Student: How does a binder grip a site where greasy side chains lie among arginines and exposed backbone, mostly on loops? The target is a helix-turn-helix domain-containing protein from Treponema.

Its sequence: MAVQFFSSDEIAERANVSRSAVLKWACNNDVGFLGKGVRKTYVFTEEDYERFLKRPKPGKRAKTVDNS

The starting minibinder: SRAARRRAIAAQLDAFIDSMIINWILNGTQQDYDPENPEVAALSPKEREKAAKTPTPDELADLLANKRDIIPRIADRLA

Backbone model:
Amino acid sequence: MAVQFFSSDEIAERANVSRSAVLKWACNNDVGFLGKGVRKTYVFTEEDYERFLKRPKPGKRAKTVDNS
Amino acid sequence: SRAARRRAIAAQLDAFIDSMIINWILNGTQQDYDPENPEVAALSPKEREKAAKTPTPDELADLLANKRDIIPRIADRLA
């Protein structure tokens, strides 16, 4: 029942990655945000965090239709 | 009920967004600054400096309008 939201800083801390990596992913993956232009503040849902954890990671594992 | 869940989620999201905006105003740079973000990377140094500053009243009004749009969409999806 409890719904949780995350800032980019919280995602970076929980996933043990740089904030830059989180923001680079968010801008390309339809994460909700406030502001425009240079003033973007992303709001991550739990679904967004799960998608971030499952993202293609550094390396040449190109995403395919069936990437289980 | 679903309507009650939606209202509770919307209230939680509203409070979360407000706390993020307040932190941005108090700290000035963390939420809007990412040198590797493509939109930020295209900015001049002057534009980045402006992004690090406390929002103007017009910018705050834009943030509040964006909040009104995003809250119902996320609450409806999660309810």

Tutor: It has to cover nonpolar surface while giving polar groups partners to replace the water they lose. All structures and binding effects here are computed predictions, with no experimental measurement behind them. Each candidate is compared with its parent, the best design so far.

Student: Take aspartate in place of the binder's Glu36, a loop residue with no consistent target contact.

Tutor: Predicted affinity is essentially level, so the parent stays. Aspartate only grazes the target's Lys24 and Cys27, probably too lightly to matter.

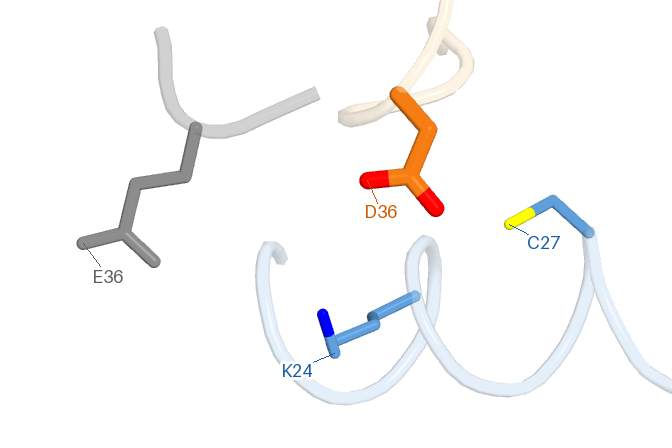
Aspartate in place of Glu36 near target Lys24 and Cys27, with the old side chain gray, the new orange and target residues blue. The close-ups each come from a single predicted structure, whose polar contacts are dashed; a bond that most other predictions lack is treated as absent in the text.

Student: In the binder's first helix, Phe16 rests against target Phe5, Phe6, Ser7 and Val43. What about leucine in its place?

Tutor: That candidate is far inferior by the score. No reliable pose emerges, so I can only infer that leucine is too small to replace the broad aromatic face.

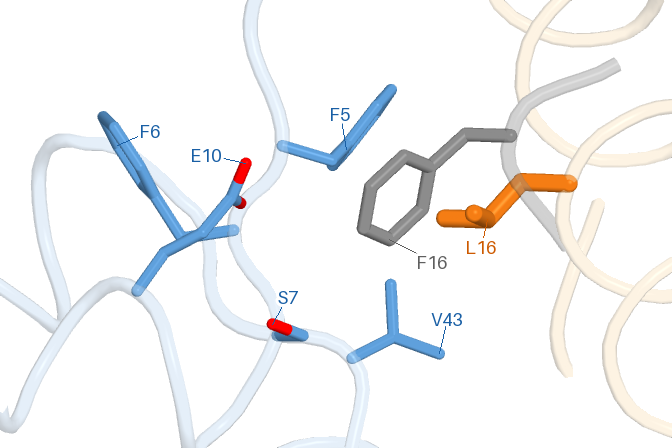
Leucine in place of Phe16, with target Phe5, Phe6, Ser7 and Val43.

Student: And prolines in place of Gln30 and Gln31 in the binder's loop? Gln30 hydrogen-bonds to target Arg19, while Gln31 brushes target Arg19, Lys40 and Thr41.

Tutor: The pair is predicted to improve binding and is carried forward. Pro30 meets target Arg39, while Pro31 touches target Thr41 and hydrogen-bonds through its backbone to Arg19. Binder Tyr33, Glu36 and Thr54 gain hydrogen bonds, though some packing elsewhere goes. Proline may stiffen the loop in a useful shape, but neither substitution can take the credit alone.

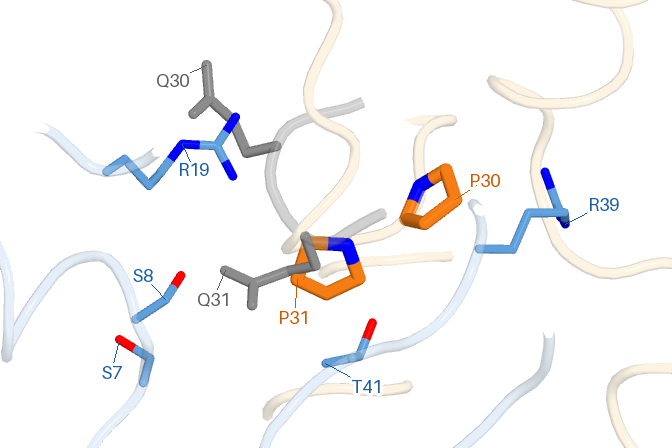
Prolines in place of Gln30 and Gln31, with target Arg19, Arg39 and Thr41.

Student: Leu63, in the binder's fourth helix, lies against target Leu34. How does glutamate fare there?

Tutor: Predicted affinity falls. Glutamate still reaches Leu34 and forms a salt bridge with target Arg39, but the prolines' contacts shift. A charge beside nonpolar surface may cost more than the bridge repays.

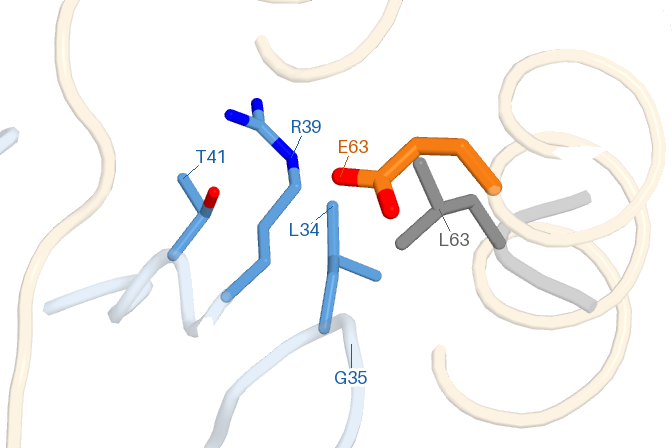
Glutamate in place of Leu63, with target Leu34 and Arg39.

Student: What about leucine in place of Asp32 with glycine in place of Asp34? In the binder's loop, Asp32 hydrogen-bonds to target Ser8 and the Tyr42 backbone, and Asp34 to target Ser20. Both touch target Leu23.

Tutor: Together they are predicted to impair binding severely. Leu32 finds no lasting contact, and Gly34 only skims Ser20. Losing the aspartates' hydrogen bonds is the likely cause, though their shares cannot be separated.

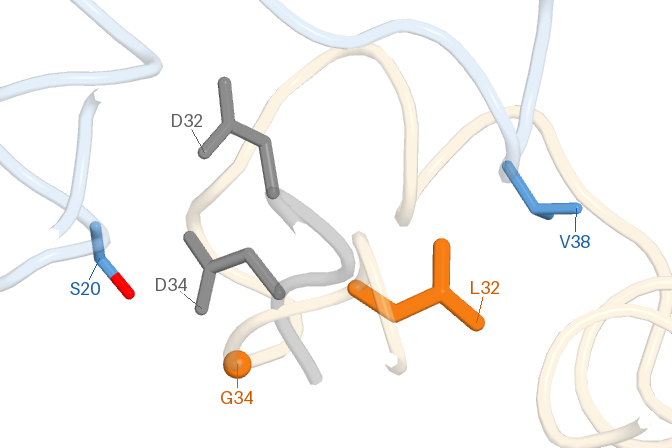
Leucine and glycine in place of Asp32 and Asp34, with target Ser20 and Val38.

Student: Asn66, in the binder's fourth helix, touches target Leu34 and hydrogen-bonds to the neighbouring Gly35 backbone. What does glutamine do in its place?

Tutor: It is superior by the score, giving a new parent. Both contacts persist, and binder Arg5 and Ile70 now meet target Met1 and Gly32, although binder Arg77 loses its salt bridge to target Glu47. The longer amide may reach the same partner more comfortably.

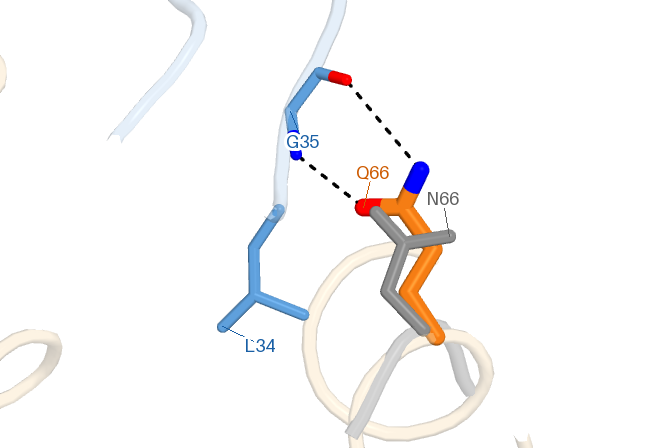
Glutamine in place of Asn66, with target Leu34 and Gly35.

Student: And glycine in place of Lys53, a binder loop residue whose backbone hydrogen-bonds to target Arg39?

Tutor: Predicted affinity rises, and glycine is kept. The backbone bond survives and the bridge to target Glu47 returns. Perhaps it helps to remove a positive charge near the arginine.

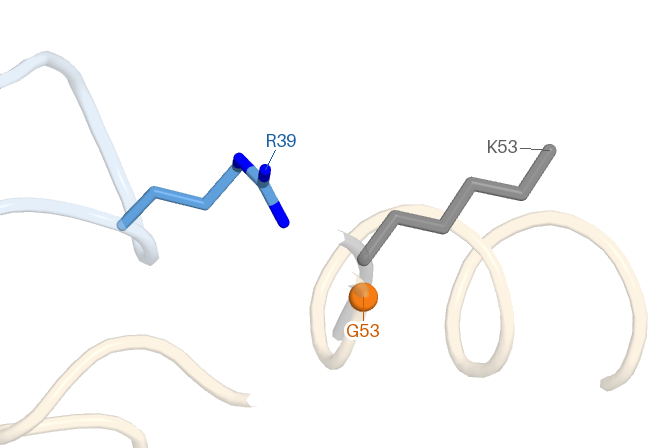
Glycine in place of Lys53, with target Arg39.

Student: Suppose tyrosine goes in place of binder Asp32, which bonds to target Ser8 and Tyr42 and touches target Leu23 and Thr41?

Tutor: Predicted affinity falls steeply. Tyrosine spreads over target Val38 through Thr41 and finds backbone hydrogen bonds there, but those to Ser8 and Tyr42 vanish, as does binder Glu36's bond to target Ser20. Broader contact apparently cannot replace the small carboxylate's particular bonds.

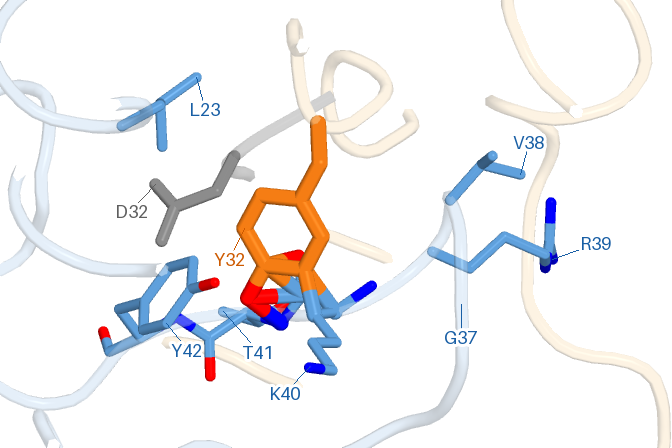
Tyrosine in place of Asp32, with target Leu23 and Gly37 through Tyr42.

Student: Gln12, in the binder's first helix, touches target Ala2 and Val3 and hydrogen-bonds to the latter's backbone. What about serine?

Tutor: The score hardly moves, and glutamine stays. Serine keeps the hydrogen bond without the packing, suggesting that this packing adds little.

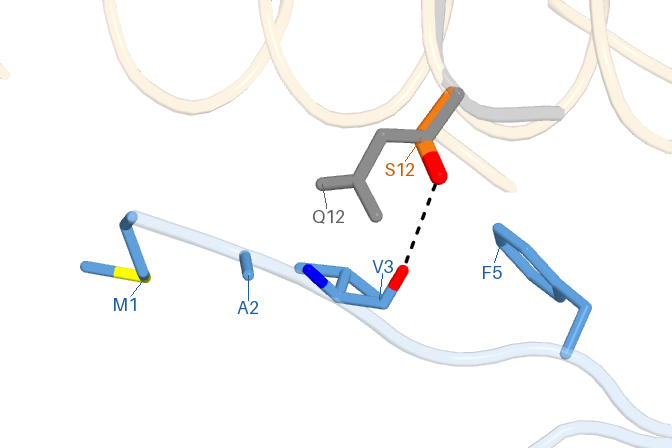
Serine in place of Gln12, with target Ala2 and Val3.

Student: And isoleucine in place of binder Leu63, against target Leu34?

Tutor: It roughly ties with the parent, which stands. Isoleucine makes only glancing contact with target Leu34 and Gly35, so staying nonpolar may matter more here than a snug fit.

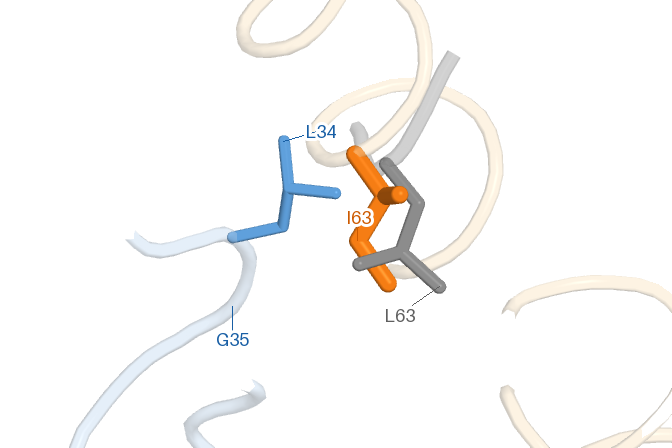
Isoleucine in place of Leu63, with target Leu34 and Gly35.

Student: Binder Asp34 bonds to target Ser20 and touches target Leu23. What happens with phenylalanine in its place?

Tutor: The substitution is predicted to impair binding. The ring lies against target Arg19 and Leu23 but cannot bond to Ser20, and binder Tyr33 and Glu36 also lose hydrogen bonds. The aspartate seems to support a wider polar network.

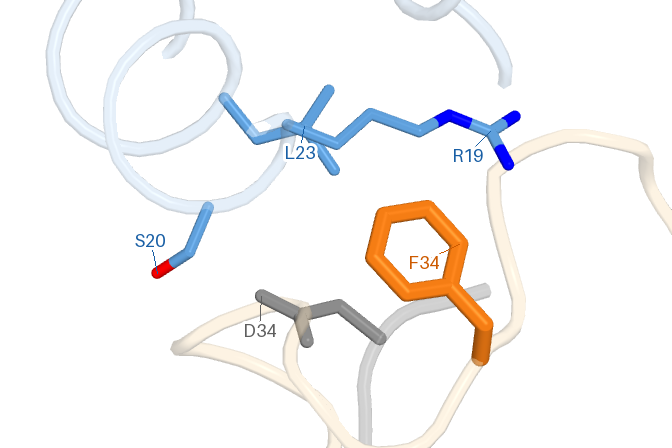
Phenylalanine in place of Asp34, with target Arg19, Ser20 and Leu23.

Student: What of aspartate in place of binder Gly53, with its backbone bond to target Arg39?

Tutor: Predicted binding is about the same, so glycine remains. The bond persists. Glycine's flexibility therefore looks unnecessary, which fits the idea that lysine's charge is the drawback.

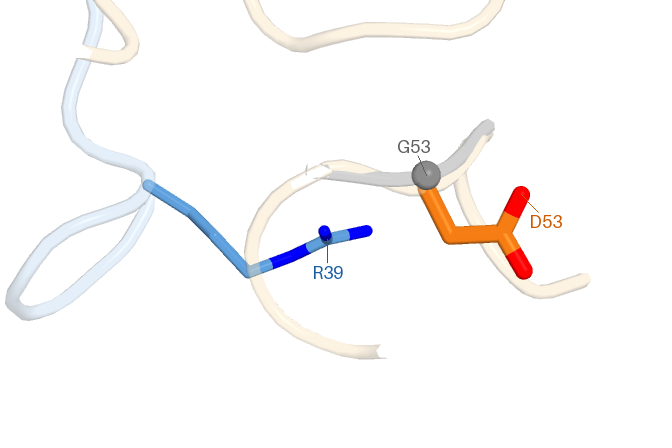
Aspartate in place of Gly53, with target Arg39.

Student: And glutamate in place of binder Pro30, which leans on target Arg39?

Tutor: By the score it is greatly inferior. Glu30 leaves Arg39 and bonds through its backbone to target Arg19, while binder Tyr33 and Asp34 lose hydrogen bonds. That suggests proline holds its neighbours in position.

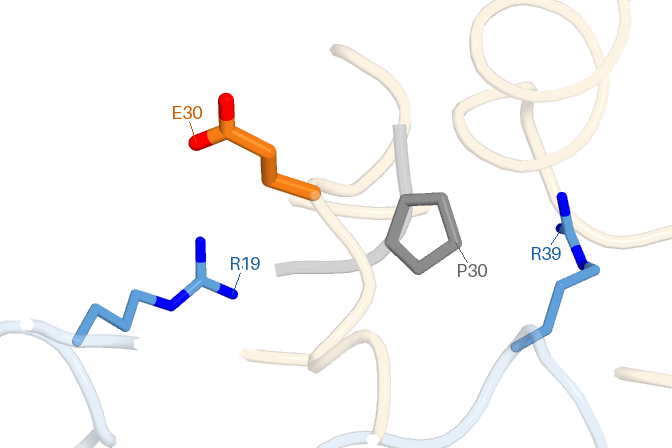
Glutamate in place of Pro30, with target Arg19 and Arg39.

Student: Consider isoleucine in place of Gln12 plus threonine in place of Met20, both in the binder's first helix. Gln12 contacts target Ala2 and Val3, and Met20 target Thr41 and Val43.

Tutor: Predicted affinity holds steady, and neither is adopted. Ile12 gives up the hydrogen bond and meets target Phe5, while Thr20 retains only Thr41. Either both are tolerated or their effects cancel.

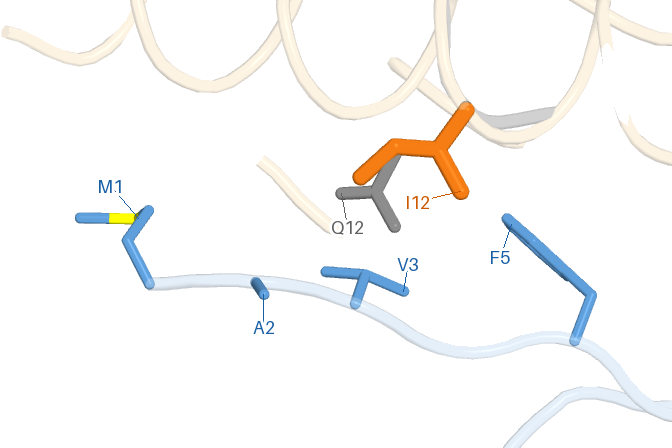
Isoleucine in place of Gln12, with target Ala2, Val3 and Phe5.

Student: Ile17, on that same helix, touches target Leu34. How does tyrosine do in its place?

Tutor: This candidate is inferior by the score. Tyrosine reaches target Leu34 and Val43, but binder Met20 loses Val43 and binder Ile70 loses target Gly32. The larger ring may crowd its neighbours.

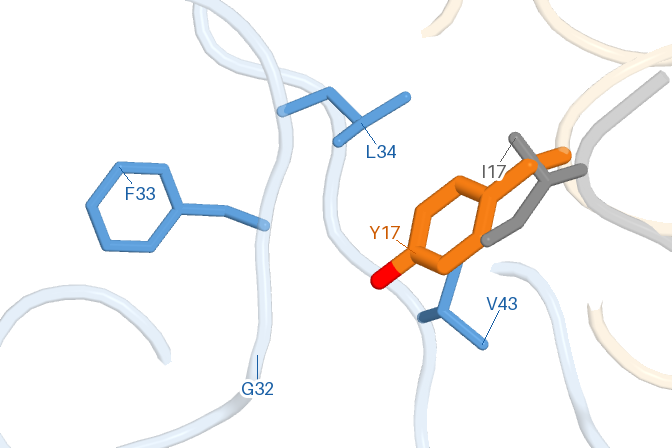
Tyrosine in place of Ile17, with target Gly32, Leu34 and Val43.

Student: What about isoleucine alone in place of binder Gln12, beside target Ala2 and Val3?

Tutor: No real change is predicted, and the parent stays. Isoleucine again meets target Phe5. The hydrogen bond thus seems dispensable, and threonine at binder position 20 looks roughly neutral too.

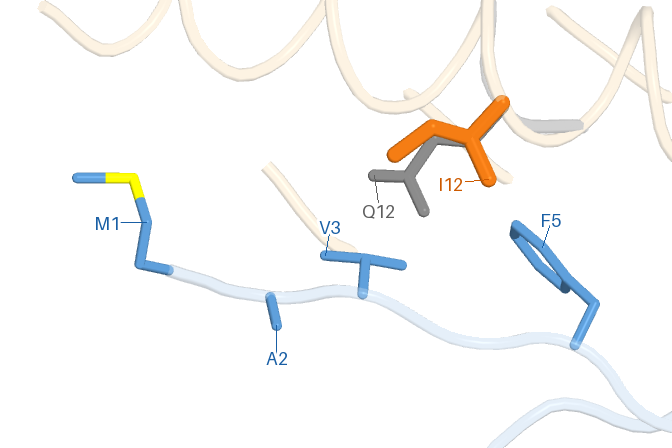
Isoleucine in place of Gln12, with target Met1, Ala2, Val3 and Phe5.

Student: And proline in place of binder Asp34, which contacts target Ser20 and Leu23, together with isoleucine in place of binder Leu63, against target Leu34?

Tutor: Predicted affinity falls sharply. Both target leucines stay in contact, but Ser20 loses its bonds to binder positions 34 and 36, and binder Tyr33 releases target Arg19. Since the isoleucine alone is neutral, proline is probably responsible.

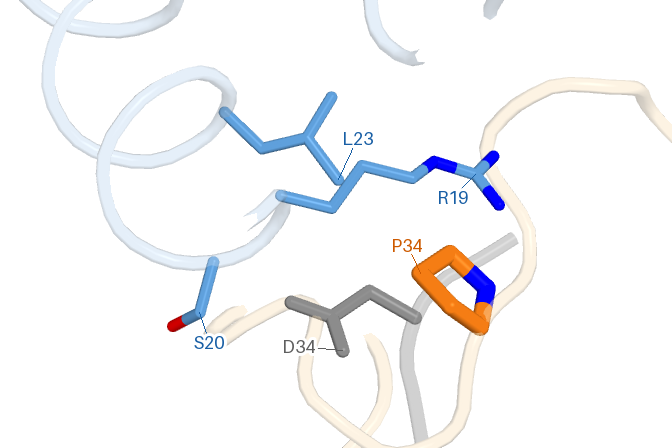
Proline in place of Asp34, with target Arg19, Ser20 and Leu23.

Student: Which design comes out best overall?

Tutor: The one carrying Pro30, Pro31, Gln66 and Gly53. It is far superior to the start by the score, and its interface is confidently modelled.

Its sequence: SRAARRRAIAAQLDAFIDSMIINWILNGTPPDYDPENPEVAALSPKEREKAAGTPTPDELADLLAQKRDIIPRIADRLA

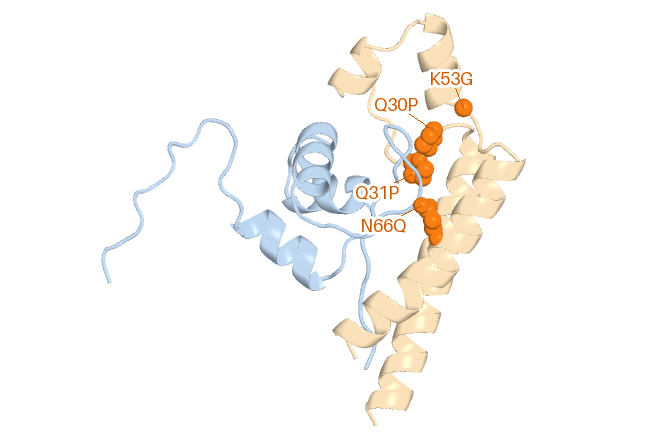
The final complex, with the target pale blue, the binder pale orange and side chains that differ from the start as orange spheres.

Student: So what does this target want from a binder?

Tutor: The predictions favor nonpolar cover from the helices: Phe16 against the target's Phe5, Phe6 and Val43, and aliphatic side chains at 17 and 63 beside target Leu34, with Gln66 reaching the adjacent backbone. In the binder's loop they favor the proline pair and aspartates at 32 and 34, for hydrogen bonds to target Ser8, Arg19, Ser20 and Tyr42. Target Arg39 is met by backbone groups and binder Glu59, with glycine or aspartate preferred to lysine at 53.

Binder position 12 tolerates variety, and 20 appears to accept threonine. The predictions disfavor leucine at 16, tyrosine at 17, glutamate at 30 or 63, and trading the loop's aspartates for bulky or nonpolar residues, even when new contacts appear.